# A minibinder against a winged helix-turn-helix regulator, substitution by substitution

The starting design was an 81-residue helical minibinder set against a winged helix-turn-helix transcriptional regulator from Actinomycetes, possibly just one domain of that protein.

Target: MLTLTLKHLQRSGLVDRTAYAEVPPRVEYSLTGLGASLLSAIEHLAAWSSEHRTEVRRQQDAYDKSATRSA

Starting binder: SEEEFRKELVRRLFLILALYRRARGLRGDPKAKREQEDLLEFLASFAGFSEEEKRRLREFVAAAESAEDIEFVFDAEALLQ

Predicted starting complex, target first:
Amino acid sequence: MLTLTLKHLQRSGLVDRTAYAEVPPRVEYSLTGLGASLLSAIEHLAAWSSEHRTEVRRQQDAYDKSATRSA
Amino acid sequence: SEEEFRKELVRRLFLILALYRRARGLRGDPKAKREQEDLLEFLASFAGFSEEEKRRLREFVAAAESAEDIEFVFDAEALLQ
């Protein structure tokens, strides 16, 4: 379903689609300015997730132990 | 539904990221791969993905990384300014 998801990104103004009349036909997708701003946010989340992975896992383990029914 | 909307947003985010990293030549980079997996686990858990749905998301990302019929162009210098 890559094509469907790409259509949704295009519909939201996040990517542009350019078709070239070649043989075989060539289609390119590029980020819009809006798409670039979203990518910046995604990159921030990726960095945050990697930086805090161990601490988040530690907190999840602690919660699971305290939230586990003592039954 | 709200849950399906959140899951669709996660798929869209990962498509952008996968295509961007492919365009950067980072497809085989272990650090980039590790960062992507860490983000996937965090966001998918946040959005309520089941383990099967996470597997499908990983397959979707892998398909985006290997899809030679999709050209994604990116001007890194224009973005970073």

The binder's first helix lay between two target helices, with Thr5, His8 and Leu9 on one side and Leu38, Leu39 and Ile42 on the other. Its second helix followed the target from Leu45 to Arg53, while a loop spanning binder residues 70 to 74 paired with the target strand around Tyr29.

All structures and binding effects here were computed, so treat them as plausible guesses rather than measurements. Each mutant was made from, and compared with, the parent sequence, meaning the best design up to that point.

## The face of the long target helix

Carrying Leu39Arg, the binder was predicted to attach less firmly. Binder Leu39, in the second helix, had rested against target Leu45 and Ala46, and with arginine there the binder could not be placed reliably. A charged group probably suited that nonpolar patch poorly. The leucine stayed.

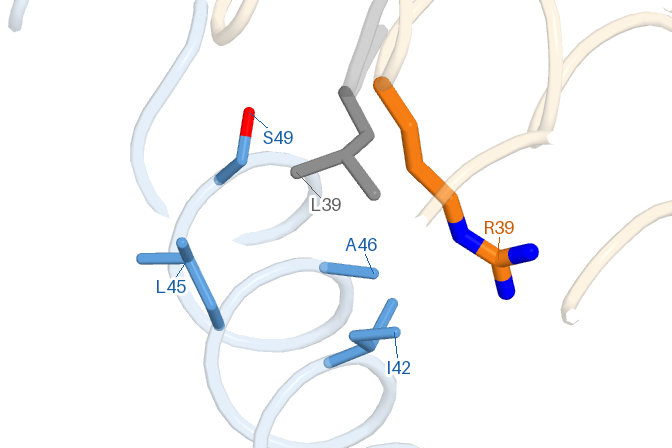
Binder Leu39Arg beside target Ile42, Leu45, Ala46 and Ser49, with the old side chain gray, the new one orange and target residues blue. In every panel, a dashed line is a polar contact in that particular model; some don't hold up in repeat predictions, and the text doesn't count them.

Leu17Arg with Ala78Leu was expected to weaken the complex greatly. Leu17, in the first helix, had leaned on target Ile42, whereas Ala78, in the fourth, had no consistent partner. No dependable binding arrangement emerged, so the contacts could not say which substitution mattered, and the pair was set aside.

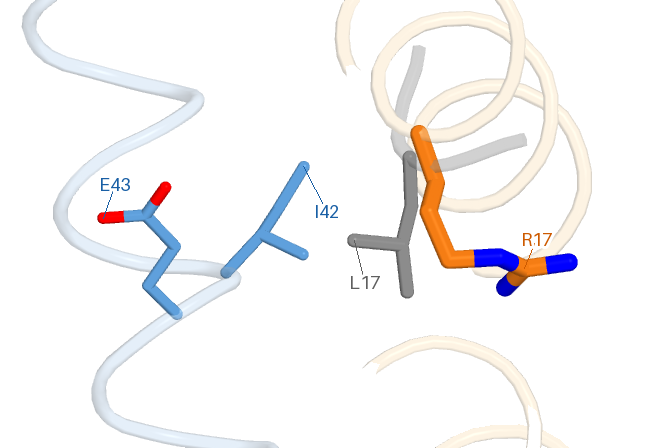
Binder Leu17Arg beside target Ile42 and Glu43.

## Both sides of the binder's first helix

For Arg12Met with Glu35Gln, the computed verdict was improved binding. Met12 kept the arginine's contacts with target Thr5, His8 and Leu9 but gave up its hydrogen bond to His8. Binder Glu8 now hydrogen-bonded to both Thr5 and His8. In the second helix, Gln35 grazed target Ala46, Ala47 and Ser50, where glutamate had grazed only Ser50, and farther away binder Phe74 left target Leu31. Methionine may have covered the nonpolar surface while leaving the polar groups to Glu8, though neither substitution was tested alone. This mutant became the parent sequence.

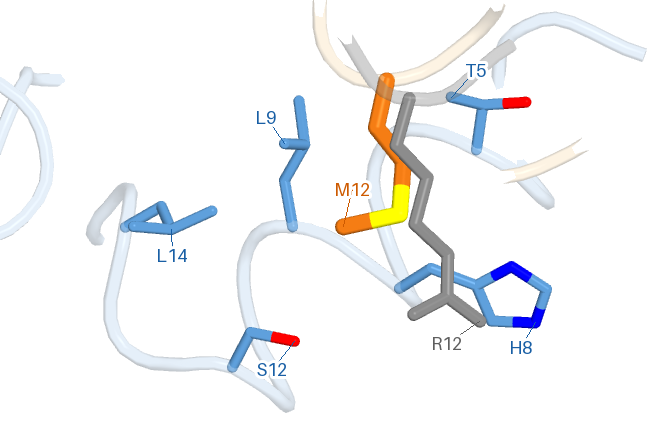
Binder Arg12Met beside target Thr5, His8, Leu9, Ser12 and Leu14.

Carrying Met12Tyr, the design was predicted to be a much weaker binder than the parent sequence. Tyrosine still met target Thr5, His8 and Leu9, but binder Glu8 lost its hydrogen bond to Thr5 and its packing against His8, and binder Ile16 lost target Leu14. The rigid ring probably disturbed neighbours that flexible methionine had accommodated. Met12 was kept.

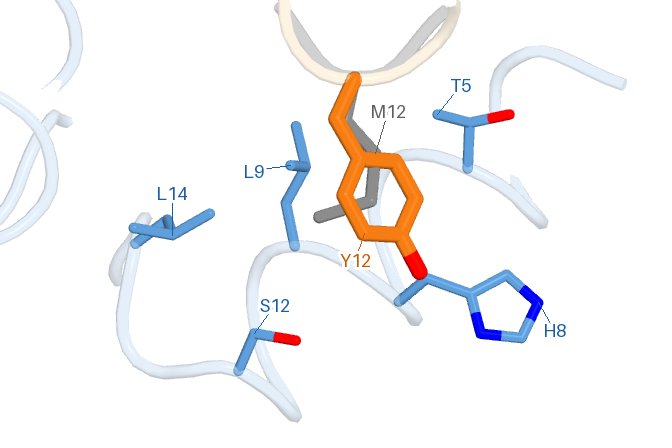
Binder Met12Tyr beside target Thr5, His8, Leu9, Ser12 and Leu14.

Under Leu17Lys with Arg34Glu, modelled affinity went down. Lys17 still touched target Ile42 and added a salt bridge to Glu43, while Glu34, in the second helix, removed a positive charge near target Arg53. Both changes looked favorable, so the local contacts did not explain the result, although binder Glu8 again lost its bond to target Thr5. Neither was retained.

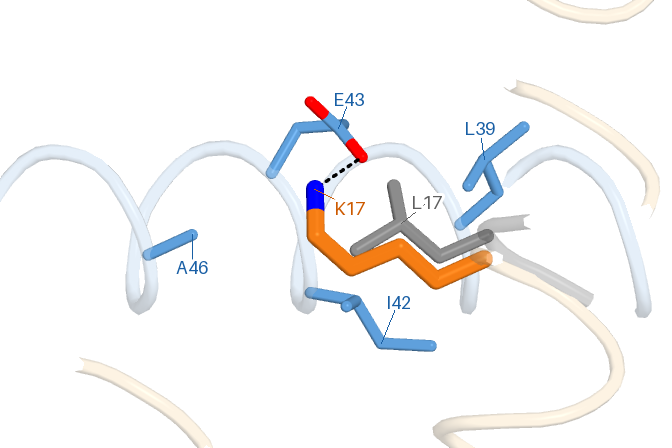
Binder Leu17Lys beside target Leu39, Ile42, Glu43 and Ala46.

## The first helix and the strand-pairing loop

Calculations indicated that Glu8Ala, Leu15Glu, Leu17Gln and Val73Pro together strongly disfavored complex formation. The binder had no reliable placement, and each substitution was a suspect. Alanine could not make Glu8's hydrogen bonds. Glu15 put a charge where leucine had covered target Thr5, Leu6 and Leu9, and Gln17 offered an amide to Ile42. Val73 had made backbone hydrogen bonds with target Tyr29 and Leu31, a pairing that proline, lacking a backbone NH, could not fully reproduce. All were discarded.

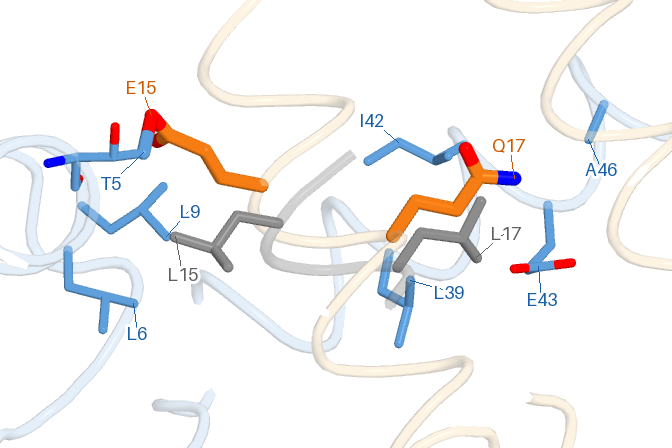
Binder Leu15Glu and Leu17Gln with target Thr5, Leu6, Leu9, Leu39, Ile42 and Glu43.

With Ile70Val, the binder was predicted to hold on less firmly. This loop residue had reached target Leu2, Leu6 and Tyr29. Valine, one carbon smaller, kept Leu6 and Tyr29 but lost Leu2. That reach apparently mattered more than the contacts gained farther along the loop, and isoleucine remained.

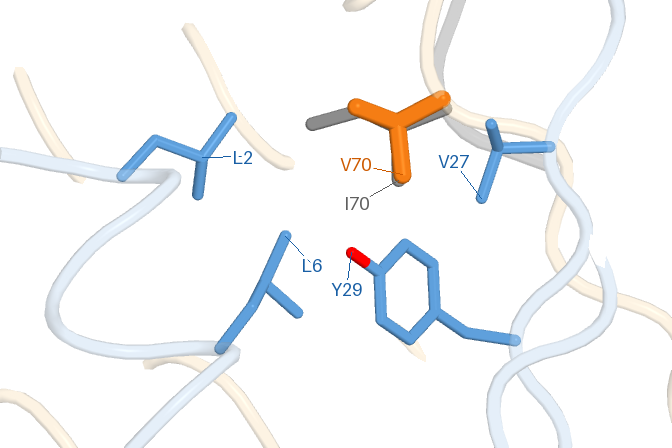
Binder Ile70Val beside target Leu2, Leu6, Val27 and Tyr29.

Leu17Ala was expected to weaken the complex severely. Where leucine had sat against target Ile42, alanine only brushed Ile42 and Leu39, and binder Asp38 also lost contact with target Ser49. As a lone substitution, it suggested that position 17 needed enough length to cover Ile42. It was not kept.

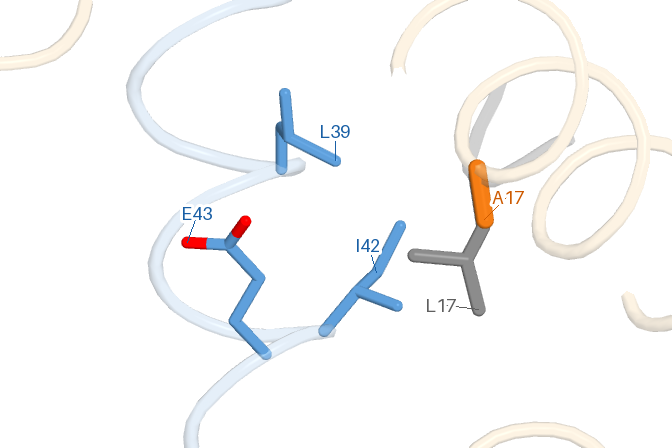
Binder Leu17Ala beside target Leu39, Ile42 and Glu43.

For Glu8Val with Met12Ile, the computed verdict was much worse binding, with no trustworthy placement. Valine could not replace Glu8's hydrogen bonds to target Thr5 and His8, and isoleucine may have fitted Thr5, His8 and Leu9 less readily than methionine. Both new side chains also branch at the beta carbon, which helices tend to tolerate less well. The parent sequence stood.

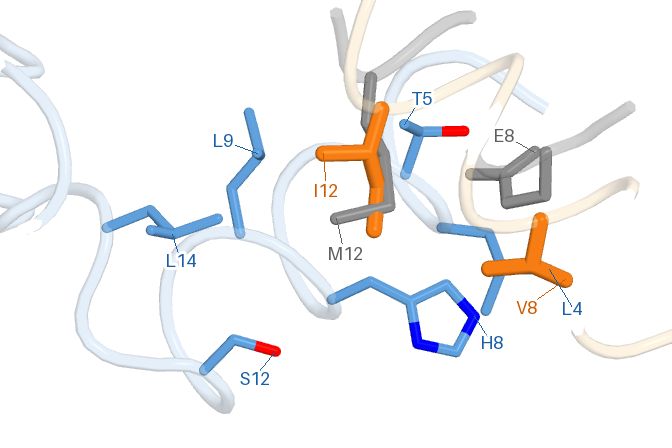
Binder Met12Ile and Glu8Val with target Leu4, Thr5, His8, Leu9, Ser12 and Leu14.

## Around the target strand

Carrying Ala78Leu alone, the design was predicted to be a stronger binder than the parent sequence. Alanine had made no lasting contact, whereas leucine lightly touched target Leu31, Ala36 and Leu39. Its neighbours rearranged too: binder Ile16 traded target Leu14 for Leu31, and binder Phe72 gained Val15 and Ser30, while binder Val73 left Ser30 and Leu79 left Ala36. The larger side chain plausibly helped fill out a hydrophobic cluster around target Leu31. Leu78 joined the parent sequence, and suspicion for the earlier Leu17Arg and Ala78Leu result shifted toward the arginine in that setting.

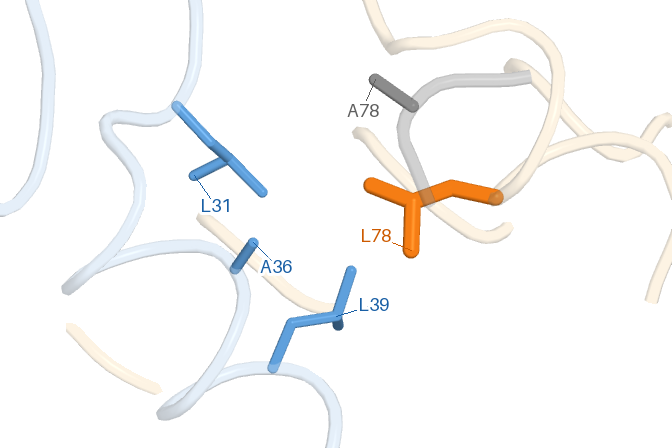
Binder Ala78Leu beside target Leu31, Ala36 and Leu39, with the old binder overlaid on the new pose.

Under Leu13Ile with Glu71Ser, modelled affinity held about steady. In the first helix, Ile13 kept target Ile42 but lost Leu38. In the loop, Ser71 gave up a salt bridge to target Arg26 but also removed a negative charge beside Glu28, and its backbone bond to Tyr29 survived. Gains and losses may have cancelled, and the parent sequence went unchanged.

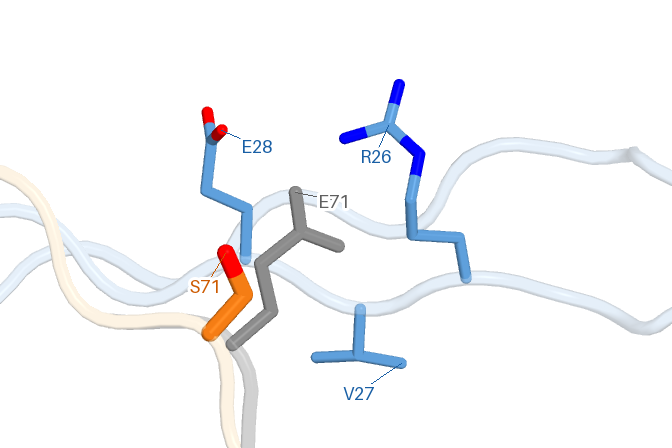
Binder Glu71Ser beside target Arg26, Val27 and Glu28.

Calculations indicated that Leu9Phe, Leu17Arg, Glu71Ser and Phe74Val together favored complex formation. Arg17 lay against target Ile42, as leucine had, and added a salt bridge to Glu43, a natural fit for a hydrocarbon stem with a charged tip. Ser71 made the same trade as before, Val74 maintained contact with target Leu31, and binder position 9 had no regular target partner with either residue. No one substitution could take the credit. Arg17 and Leu78 had fared badly together earlier, so the surrounding sequence evidently mattered. All four substitutions were carried forward.

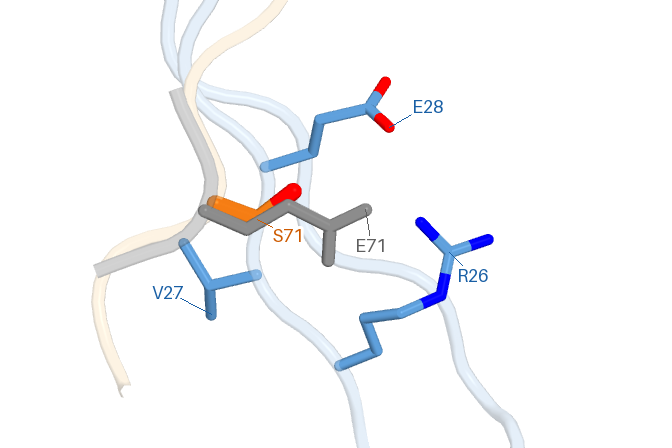
Binder Glu71Ser with target Arg26, Val27 and Glu28.

Carrying Arg11Asn, Phe60Leu, Phe72Leu and Leu78Ser, the binder was predicted to attach far less firmly. Leu72 kept target Tyr29 and Leu31 but lost Val15 and Ser30, and Ser78 abandoned the contacts that leucine had by then made with Leu31 and Thr32. Asn11 remained peripheral, and Leu60, in the third helix, still met target Met1, Leu2 and Thr5. Thinner packing around Leu31 was a likely cause, though binder Glu8 and Met12 also came away from target Thr5. The mutant was dropped.

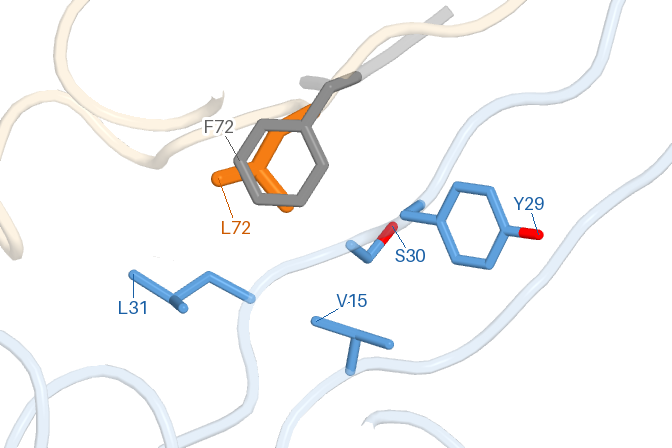
Binder Phe72Leu beside target Val15, Tyr29, Ser30 and Leu31.

## The central pocket and the target's first helix

Ile16Trp was expected to weaken the complex sharply. Binder Ile16 had nestled among target Leu9, Leu14, Val15, Leu31, Gly35 and Leu39. With tryptophan, no convincing arrangement was found, presumably because the indole was too large for that pocket. Isoleucine stayed.

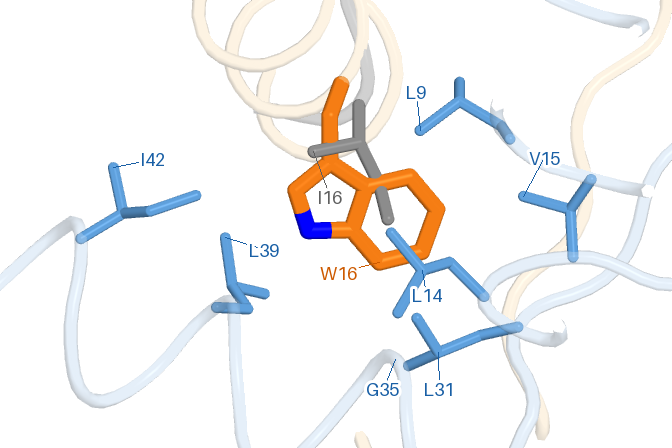
Binder Ile16Trp among target Leu9, Leu14, Val15, Leu31, Gly35, Leu39 and Ile42.

For Ile16Tyr with Leu39Met, the computed verdict was much worse binding. Tyrosine entered the pocket, exchanged target Val15 for Leu38, and hydrogen-bonded to the backbone of Leu14 and Gly35. Binder Met39 retained target Leu45 and Ala46. However, binder Glu8 lost its bonds to Thr5 and His8, suggesting that housing the ring came at a cost elsewhere along the helix. Neither substitution was adopted.

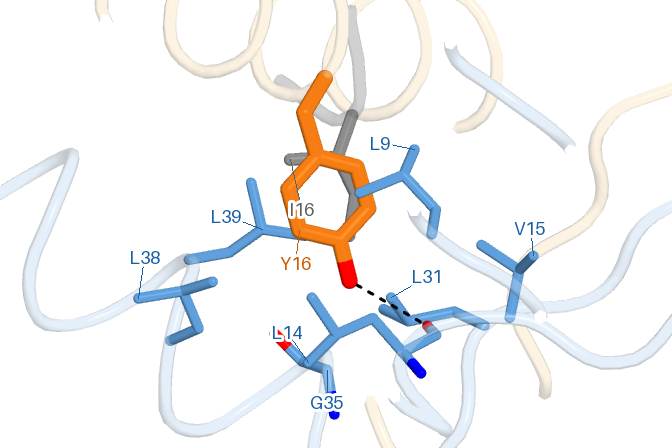
Binder Ile16Tyr among target Leu9, Leu14, Val15, Leu31, Gly35, Leu38 and Leu39.

Under Glu8Asp, Leu15Ile, Ala64Val and Ile70Leu, modelled affinity fell steeply. Asp8 preserved the hydrogen bonds to target Thr5 and His8, but Ile15 lost Leu6, Val64 lost a faint touch on Leu2, and Leu70 moved from Leu2 and Leu6 to Tyr29. The whole binder shifted. Although chemically conservative, the substitutions together seemed to spoil the fit around target Leu2 and Leu6, and they were rejected.

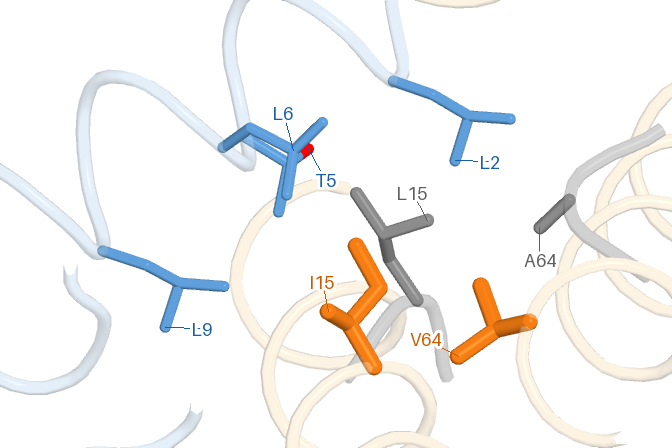
Binder Leu15Ile and Ala64Val with target Leu2, Thr5, Leu6 and Leu9.

## The interface as a whole

The best design carried Leu9Phe, Arg12Met, Leu17Arg, Glu35Gln, Glu71Ser, Phe74Val and Ala78Leu. It was predicted to bind far better than the start, with a confidently modelled interface.

Final binder: SEEEFRKEFVRMLFLIRALYRRARGLRGDPKAKRQQEDLLEFLASFAGFSEEEKRRLREFVAAAESAEDISFVVDAELLLQ

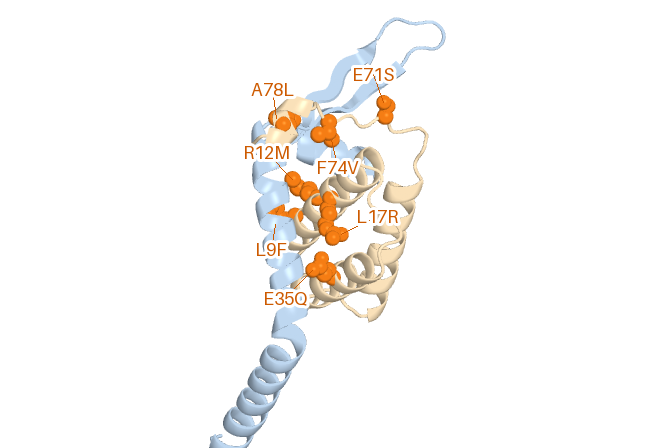
The whole final complex, with the target pale blue, the binder pale orange and side chains that differ from the start as orange spheres.

The predictions favored a closely fitted hydrophobic core: isoleucine at binder position 16 in the central pocket, Leu15 and Ile70 against the target's first helix, Phe72 and Leu78 around target Leu31, and a nonpolar residue at binder position 39. Flexible Met12 suited the surface beside Glu8, whose hydrogen bonds to target Thr5 and His8 accompanied the better designs. Position 17 called for a side chain long enough to cover target Ile42, either leucine or, in a suitable background, arginine. Loop positions 71 and 73 supplied backbone pairing, and the salt bridge at 71 appeared dispensable.

The predictions argued against aromatic rings at positions 12 and 16, shortening at 17 or 70, and arginine at 39. Less directly, because these came with other substitutions, they also discouraged a charge at 15, proline at 73 and smaller residues at 72 and 78. An extra salt bridge or hydrogen bond was no assurance of better predicted binding, so the safer choices preserved the fit of neighbouring residues.